Design review of a nanobody against an anti-sigma-factor antagonist

The target was an anti-sigma-factor antagonist from Gammaproteobacteria, possibly a single domain of it: MTIKISGRFDFSKHQDFINAYKAYPKGEMGFVVDLAEAEYMDSSAMGMLLQLREHSSKVKDSVVLANGNDAINEILKIANFGKLFLIK

The starting nanobody, numbered sequentially along its chain, was: QVQLQESGGGLVQAGGSLTLSCAVSGLVSDIVLTGWFRQAPGKEREFVAAIKSRDGSTYYTDSVKGRFTISRDNAKNTVFLQMNSLKPEDTAVYYCAARSVEIDTPPSVAENYAYWGQGTQVTVSS

All structures and binding effects described here came from computation, and none was measured.

With I103L in CDR3, the binder was predicted to form its complex more readily. Ile103 had packed against the target's Met1, Ile3 and Ala20, and leucine kept the last two. Elsewhere, binder Asn112 gained a hydrogen bond to the backbone of target Asn19, and binder Arg54 no longer sat near the like charge of target Lys4. Leucine's shape may have better suited this hydrophobic patch between strand and helix. The mutant became the incumbent.

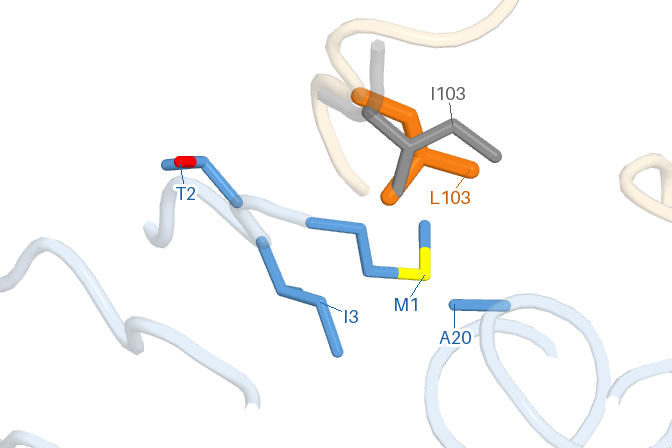
I103L is shown by target Met1, Thr2, Ile3 and Ala20, with the old side chain gray, the new one orange and the target's residues blue. Here and below, any dashes link polar atoms that lie close in one sampled model; the discussion ignores those that don't recur across predictions.

Benchmarked against that incumbent, the CDR3 mutant D104S, N112Q, Y113L ranked far higher for predicted binding. Ser104 kept aspartate's contacts with target Thr2, lost the one with Met1, and added a backbone-to-backbone hydrogen bond to Thr2, plausibly improving the pairing with the target's strand. Gln112 bonded to the backbone of target Ala20 instead of Asn19 and packed against Ala20. Leu113 bonded through its backbone to Asn19, which tyrosine had only grazed. A hydrogen bond to target Asp16 was gained at binder Tyr115 and lost at Ala114. No single substitution could be credited, and all three were carried forward.

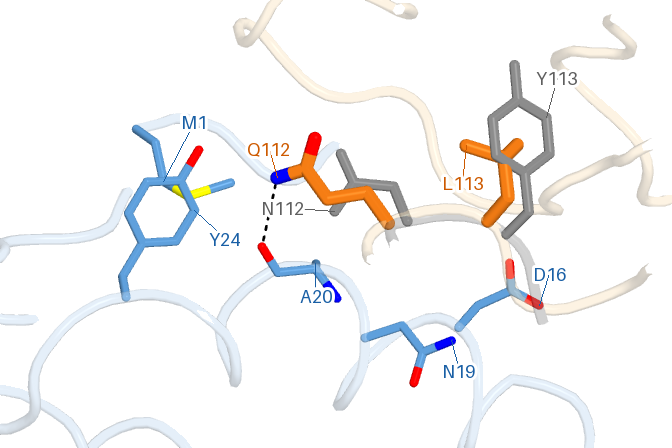
N112Q and Y113L are shown with target Met1, Asp16, Asn19, Ala20 and Tyr24.

The V101I mutant, also in CDR3, was predicted to gain affinity. Valine had packed against target Ile3 and Asp16, whereas isoleucine lay against Lys13 and Asp16 on the helix. Binder Ala114 regained its bond to Asp16, although Gln112 lost its packing and Leu113 and Tyr115 their hydrogen bonds. The extra carbon probably filled the space beside the helix better. This mutant became the incumbent.

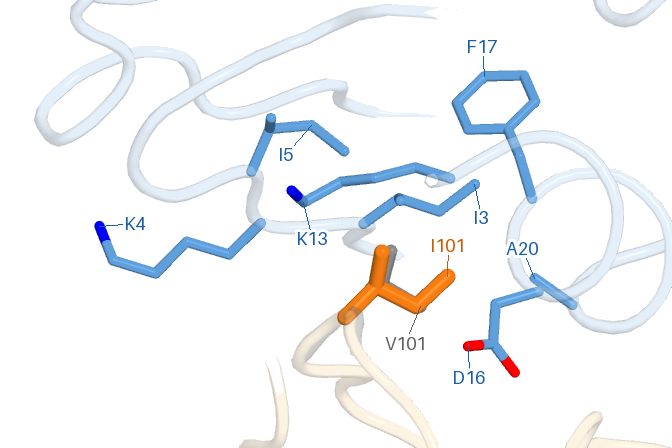
V101I is shown among target Ile3, Lys4, Ile5, Lys13, Asp16, Phe17 and Ala20.

Carrying R99W, L103P and Y115L, the binder was expected to attach far less firmly, and no reliable pose emerged. Arg99 and Tyr115 had only brushed the target's helix, while Leu103 had covered its Met1, Ile3 and Ala20. Proline could have both reduced that packing and distorted the strand-pairing segment of CDR3, but its effect was not isolated. The incumbent stayed.

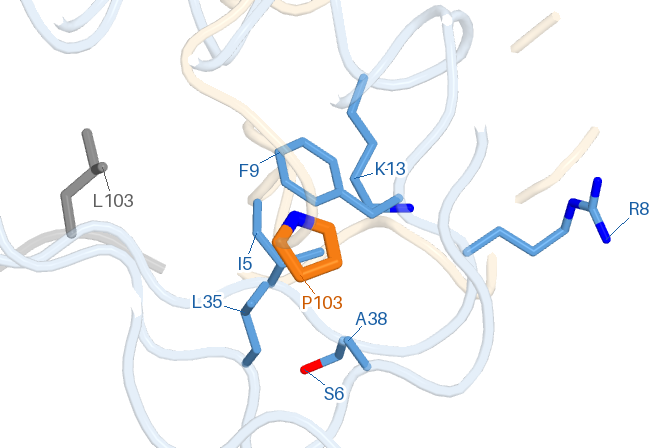
L103P is shown with the mutant laid onto the earlier pose, alongside target Ile5, Ser6, Arg8, Phe9, Lys13, Leu35 and Ala38.

In silico, the affinity of the Y115F mutant was about on par with the incumbent's. Tyrosine had grazed target Ser12 and Asp16, and phenylalanine grazed only Asp16. The hydroxyl therefore seemed dispensable, but removing it brought no advantage, and Tyr115 was retained.

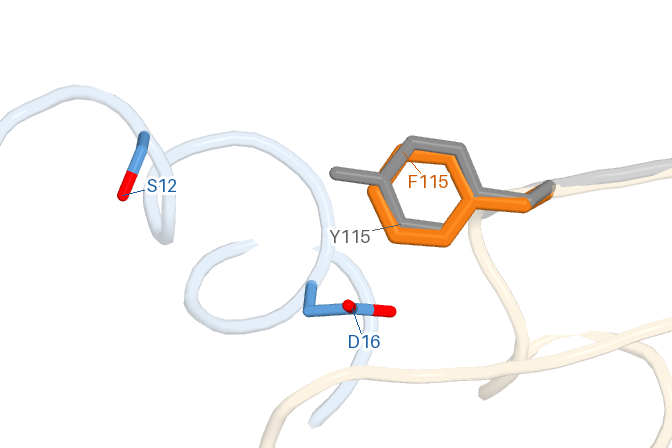
Y115F is shown beside target Ser12 and Asp16.

The complex bearing S29P in CDR1 was predicted to be little different from the incumbent's. Neither serine nor proline made steady contact with the target, which probably explained the tolerance. Binder Gln112 regained its packing against target Ala20 without evident benefit, and the substitution was not adopted.

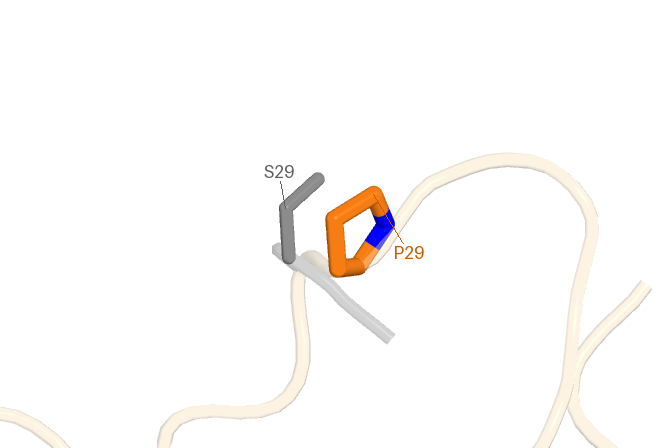
S29P is shown with no target residue close enough to draw.

With R54Y, R99F and E111S, the complex was predicted to form far less readily, and the mutant could not be placed with confidence. Arg54 in CDR2 had formed a salt bridge with target Glu37, which neutral tyrosine could not reproduce. Arg99 and Glu111 had only skimmed target Asp16 and Asn19, respectively. The salt bridge was a plausible cause, though the other substitutions might have disturbed CDR3. All three were dropped.

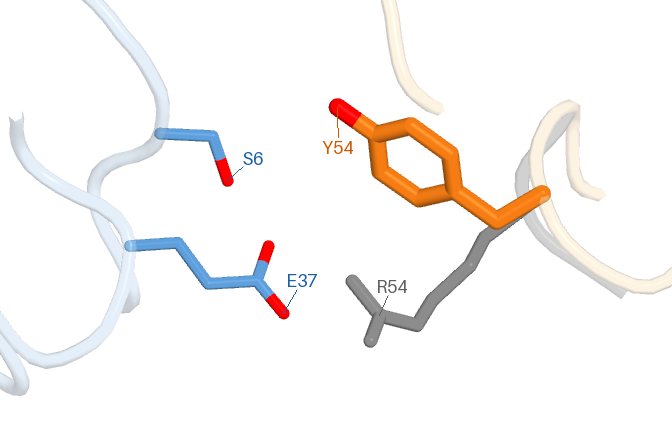
R54Y is shown near target Ser6 and Glu37, with the mutant laid onto the earlier pose.

Set against the incumbent, the I101V, Q112D, L113Y mutant ranked far lower for predicted binding and gave no dependable pose. It replaced the isoleucine lying against target Lys13 and Asp16, the glutamine bonded to the backbone of Ala20, and a marginal leucine. Val101 and Tyr113 had both been accommodated earlier, so suspicion fell on Asp112, which was shorter than glutamine and could not donate a side-chain hydrogen bond. That remained an inference, and the incumbent stood.

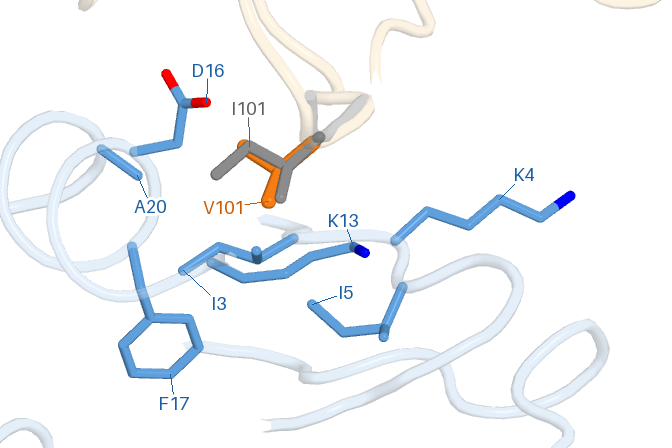
I101V is shown among target Ile3, Lys4, Ile5, Lys13, Asp16, Phe17 and Ala20.

The T105A, Q112E, L113G mutant was predicted to lose much of its affinity, with no trustworthy pose, and was set aside. Thr105 had packed against target Met1, and alanine offered less surface. Glutamate matched the length of Gln112 but lacked its amide donor, while glycine at 113 may have loosened the loop. An acid at 112 had again accompanied a large decline, though again with other changes.

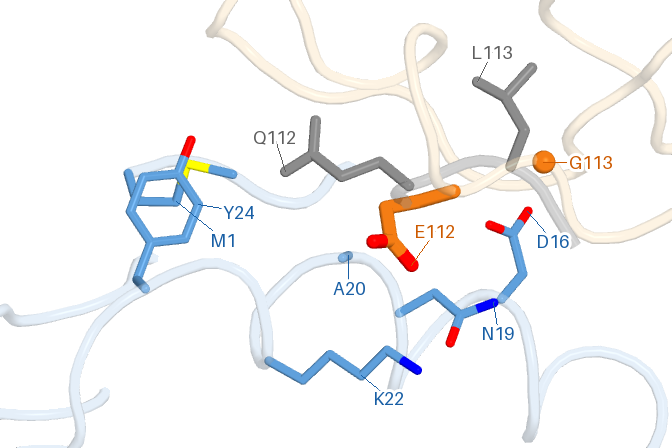
Q112E and L113G are shown with target Met1, Asp16, Asn19, Ala20, Lys22 and Tyr24.

Carrying only I101L, the binder was expected to attach far less firmly. Leucine still packed against target Lys13 and Asp16 and also reached Phe17. Binder Gln112 and Tyr115 gained packing, while Ala114 lost its bond to Asp16. The added contacts were thus a poor guide. Since valine had also served here, the position may have favored a beta-branched side chain that supported the loop's extended shape. Ile101 was kept.

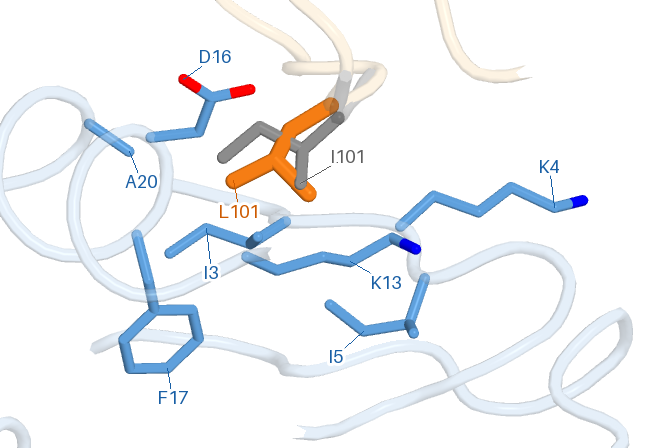
I101L is shown among target Ile3, Lys4, Ile5, Lys13, Asp16, Phe17 and Ala20.

The computed affinity of the L113N mutant was roughly level with the incumbent's. Leucine had made only glancing contact with target Asp16 and Asn19, whereas asparagine bonded to Asn19 through its backbone. That bond needed no particular side chain, and the position appeared to accept polar and nonpolar residues alike. Leu113 remained.

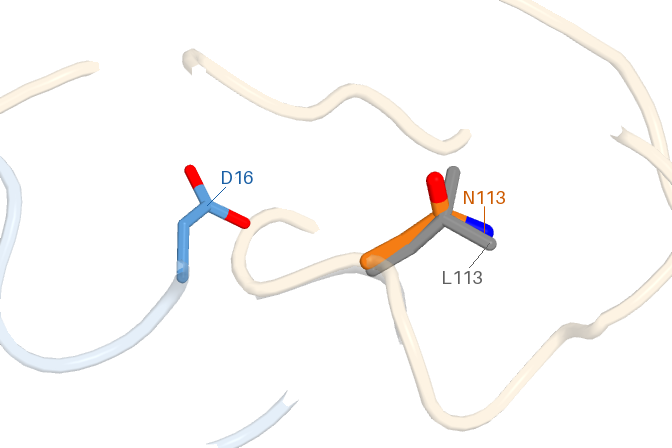
L113N is shown beside target Asp16.

The complex bearing I101F, L113V and A114V was predicted to be far looser, and its pose was uncertain. Ile101 had fitted against the target's helix, and Ala114 had packed against its Gln15 and Asp16 while bonding to Asp16. Extra bulk at either site could have pushed the loop away, and the peripheral change at 113 seemed a less likely cause. None was retained.

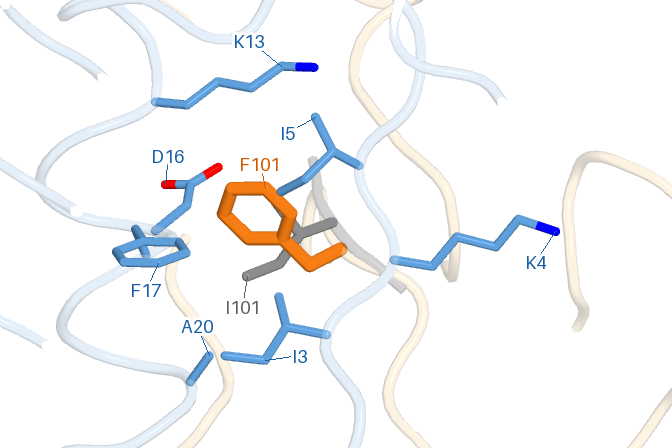
I101F is shown among target Ile3, Lys4, Ile5, Lys13, Asp16, Phe17 and Ala20.

With T105I, the complex was predicted to form far less readily. Isoleucine packed against target Met1 as threonine had, but other contacts disappeared: binder Ile101 with Lys13, Leu103 with Met1, and the Ala114 bond to Asp16. The larger side chain, or the missing hydroxyl, may have shifted the whole loop. Thr105 stayed.

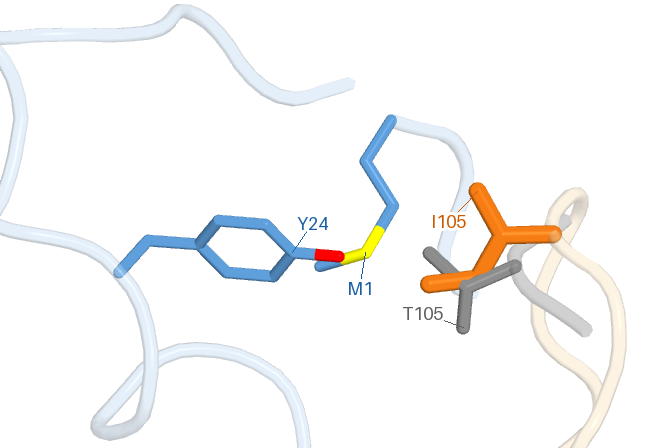
T105I is shown with target Met1 and Tyr24.

Compared with the incumbent, the E102F mutant ranked far lower for predicted binding and was discarded. Phenylalanine preserved both the backbone pairing and the packing with target Lys4, although binder Ala114 lost its bond to Asp16. These contacts did not fully explain so large a decline. Glutamate's negative charge may have complemented the lysine, even though no salt bridge was modelled.

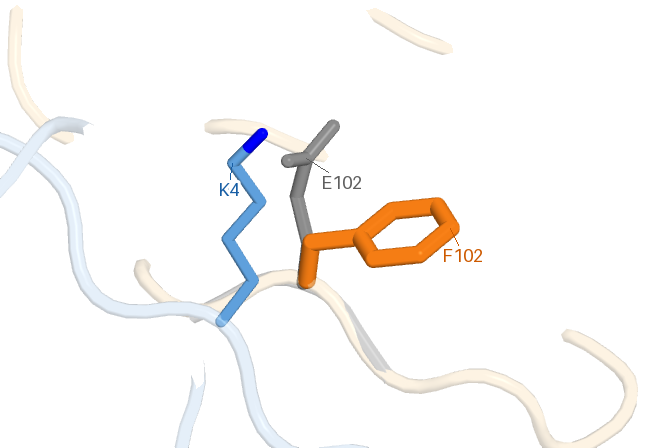
E102F is shown next to target Lys4.

The D30Y, R99Q, E102R mutant was predicted to lose affinity heavily and had no credible pose. Asp30 in CDR1 had lightly touched target Ser12 and Lys13, and Arg99 had lightly touched Asp16. Arginine at 102 would have brought a positive charge beside target Lys4. Each substitution removed a charge opposite to that of a nearby target residue, so any might have contributed. The incumbent was unchanged.

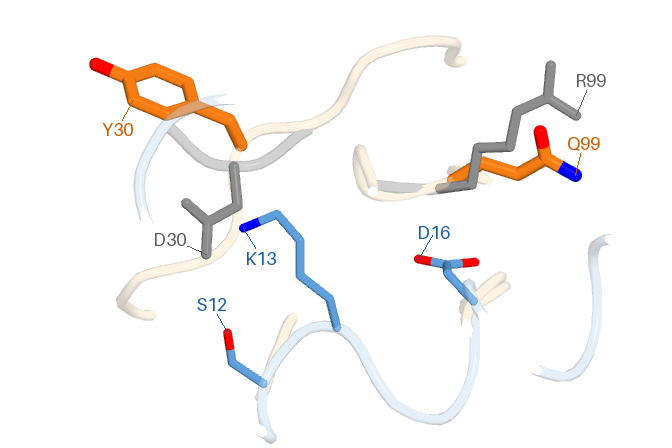
D30Y and R99Q are shown near target Ser12, Lys13 and Asp16, with the mutant laid onto the earlier pose.

Carrying D30W, the binder was expected to attach much less firmly. Tryptophan packed against target Arg8 and Ser12, where aspartate had only skirted Ser12 and Lys13. Asp30 had formed a salt bridge with Lys13 in the starting design, so a small acid probably suited this basic patch better than a bulky ring. It was retained.

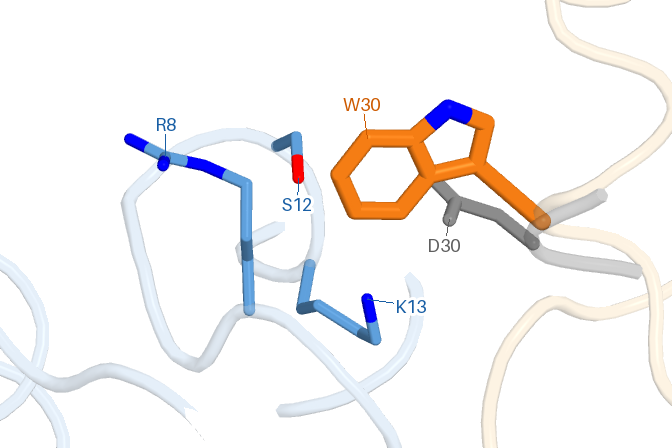
D30W is shown with target Arg8, Ser12 and Lys13.

In silico, the affinity of the A98F, S100A, S104R mutant declined sharply, and no pose was convincing. Ser100 had bonded to target Asp16 through both backbone and side chain, and alanine lacked the hydroxyl. Phenylalanine added bulk where Ala98 had scarcely touched Asp16, and arginine replaced the small serine paired with target Thr2. These effects could not be separated, and the mutant was dropped.

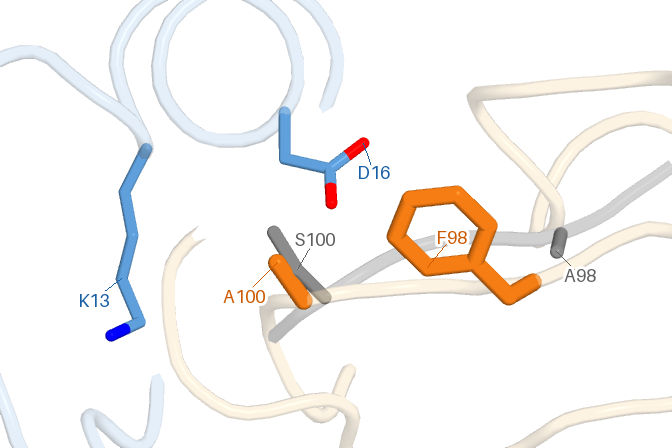
S100A and A98F are shown with target Lys13 and Asp16.

The complex bearing Y115K was predicted to be far looser, with no reliable placement of the binder. Tyrosine's faint contacts with target Ser12 and Asp16 did not account for this. Because phenylalanine had been tolerated, the ring may have supported the conformation of CDR3. The incumbent stayed.

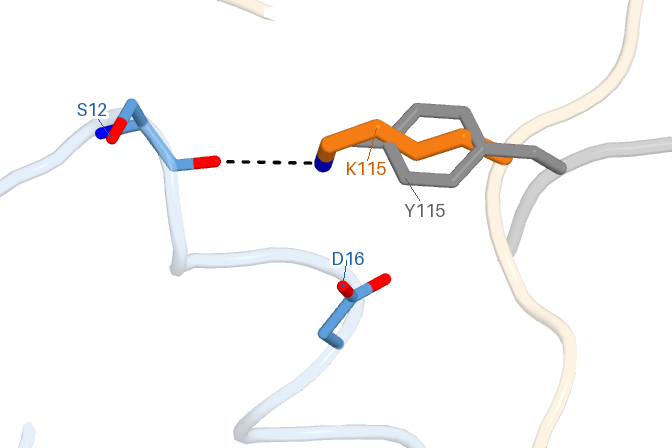
Y115K is shown beside target Ser12 and Asp16.

The best design overall carried V101I, I103L, D104S, N112Q and Y113L. It ranked far above the start for predicted binding and had a confidently modelled interface. Its sequence was: QVQLQESGGGLVQAGGSLTLSCAVSGLVSDIVLTGWFRQAPGKEREFVAAIKSRDGSTYYTDSVKGRFTISRDNAKNTVFLQMNSLKPEDTAVYYCAARSIELSTPPSVAEQLAYWGQGTQVTVSS

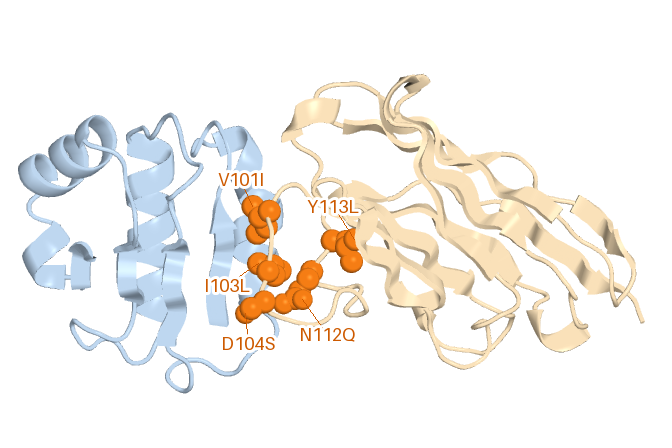
The final complex is shown with the target pale blue, the binder pale orange and the side chains that differ from the start as orange spheres.

The predictions favored a CDR3 that paired with the target's N-terminal strand while resting against the adjacent helix. Along the strand, they favored an acidic Glu102 at target Lys4, a hydrophobic Leu103 over Met1, Ile3 and Ala20, a small Ser104 at Thr2, and Thr105 against Met1. Along the helix, they favored a beta-branched Ile101 against Lys13 and Asp16, with Ser100 and a small Ala114 bonding to Asp16 and the amide of Gln112 reaching Ala20. Binder Arg54 supplied a salt bridge to target Glu37. The preferences at 54, 100, 104, 112 and 114 were less certain, since those positions changed only in combination.

Binder Asp30 and an aromatic ring at 115 appeared worth keeping despite their slight contacts, whereas positions 29 and 113 tolerated the single substitutions tried. The predictions clearly disfavored Trp30, Leu101, Phe102, Ile105 and Lys115, and more tentatively an acid at 112, proline at 103 or any replacement of Arg99. Added hydrophobic bulk was favored only where it seemed to fit the existing loop, and extra contacts alone did not signal tighter predicted binding.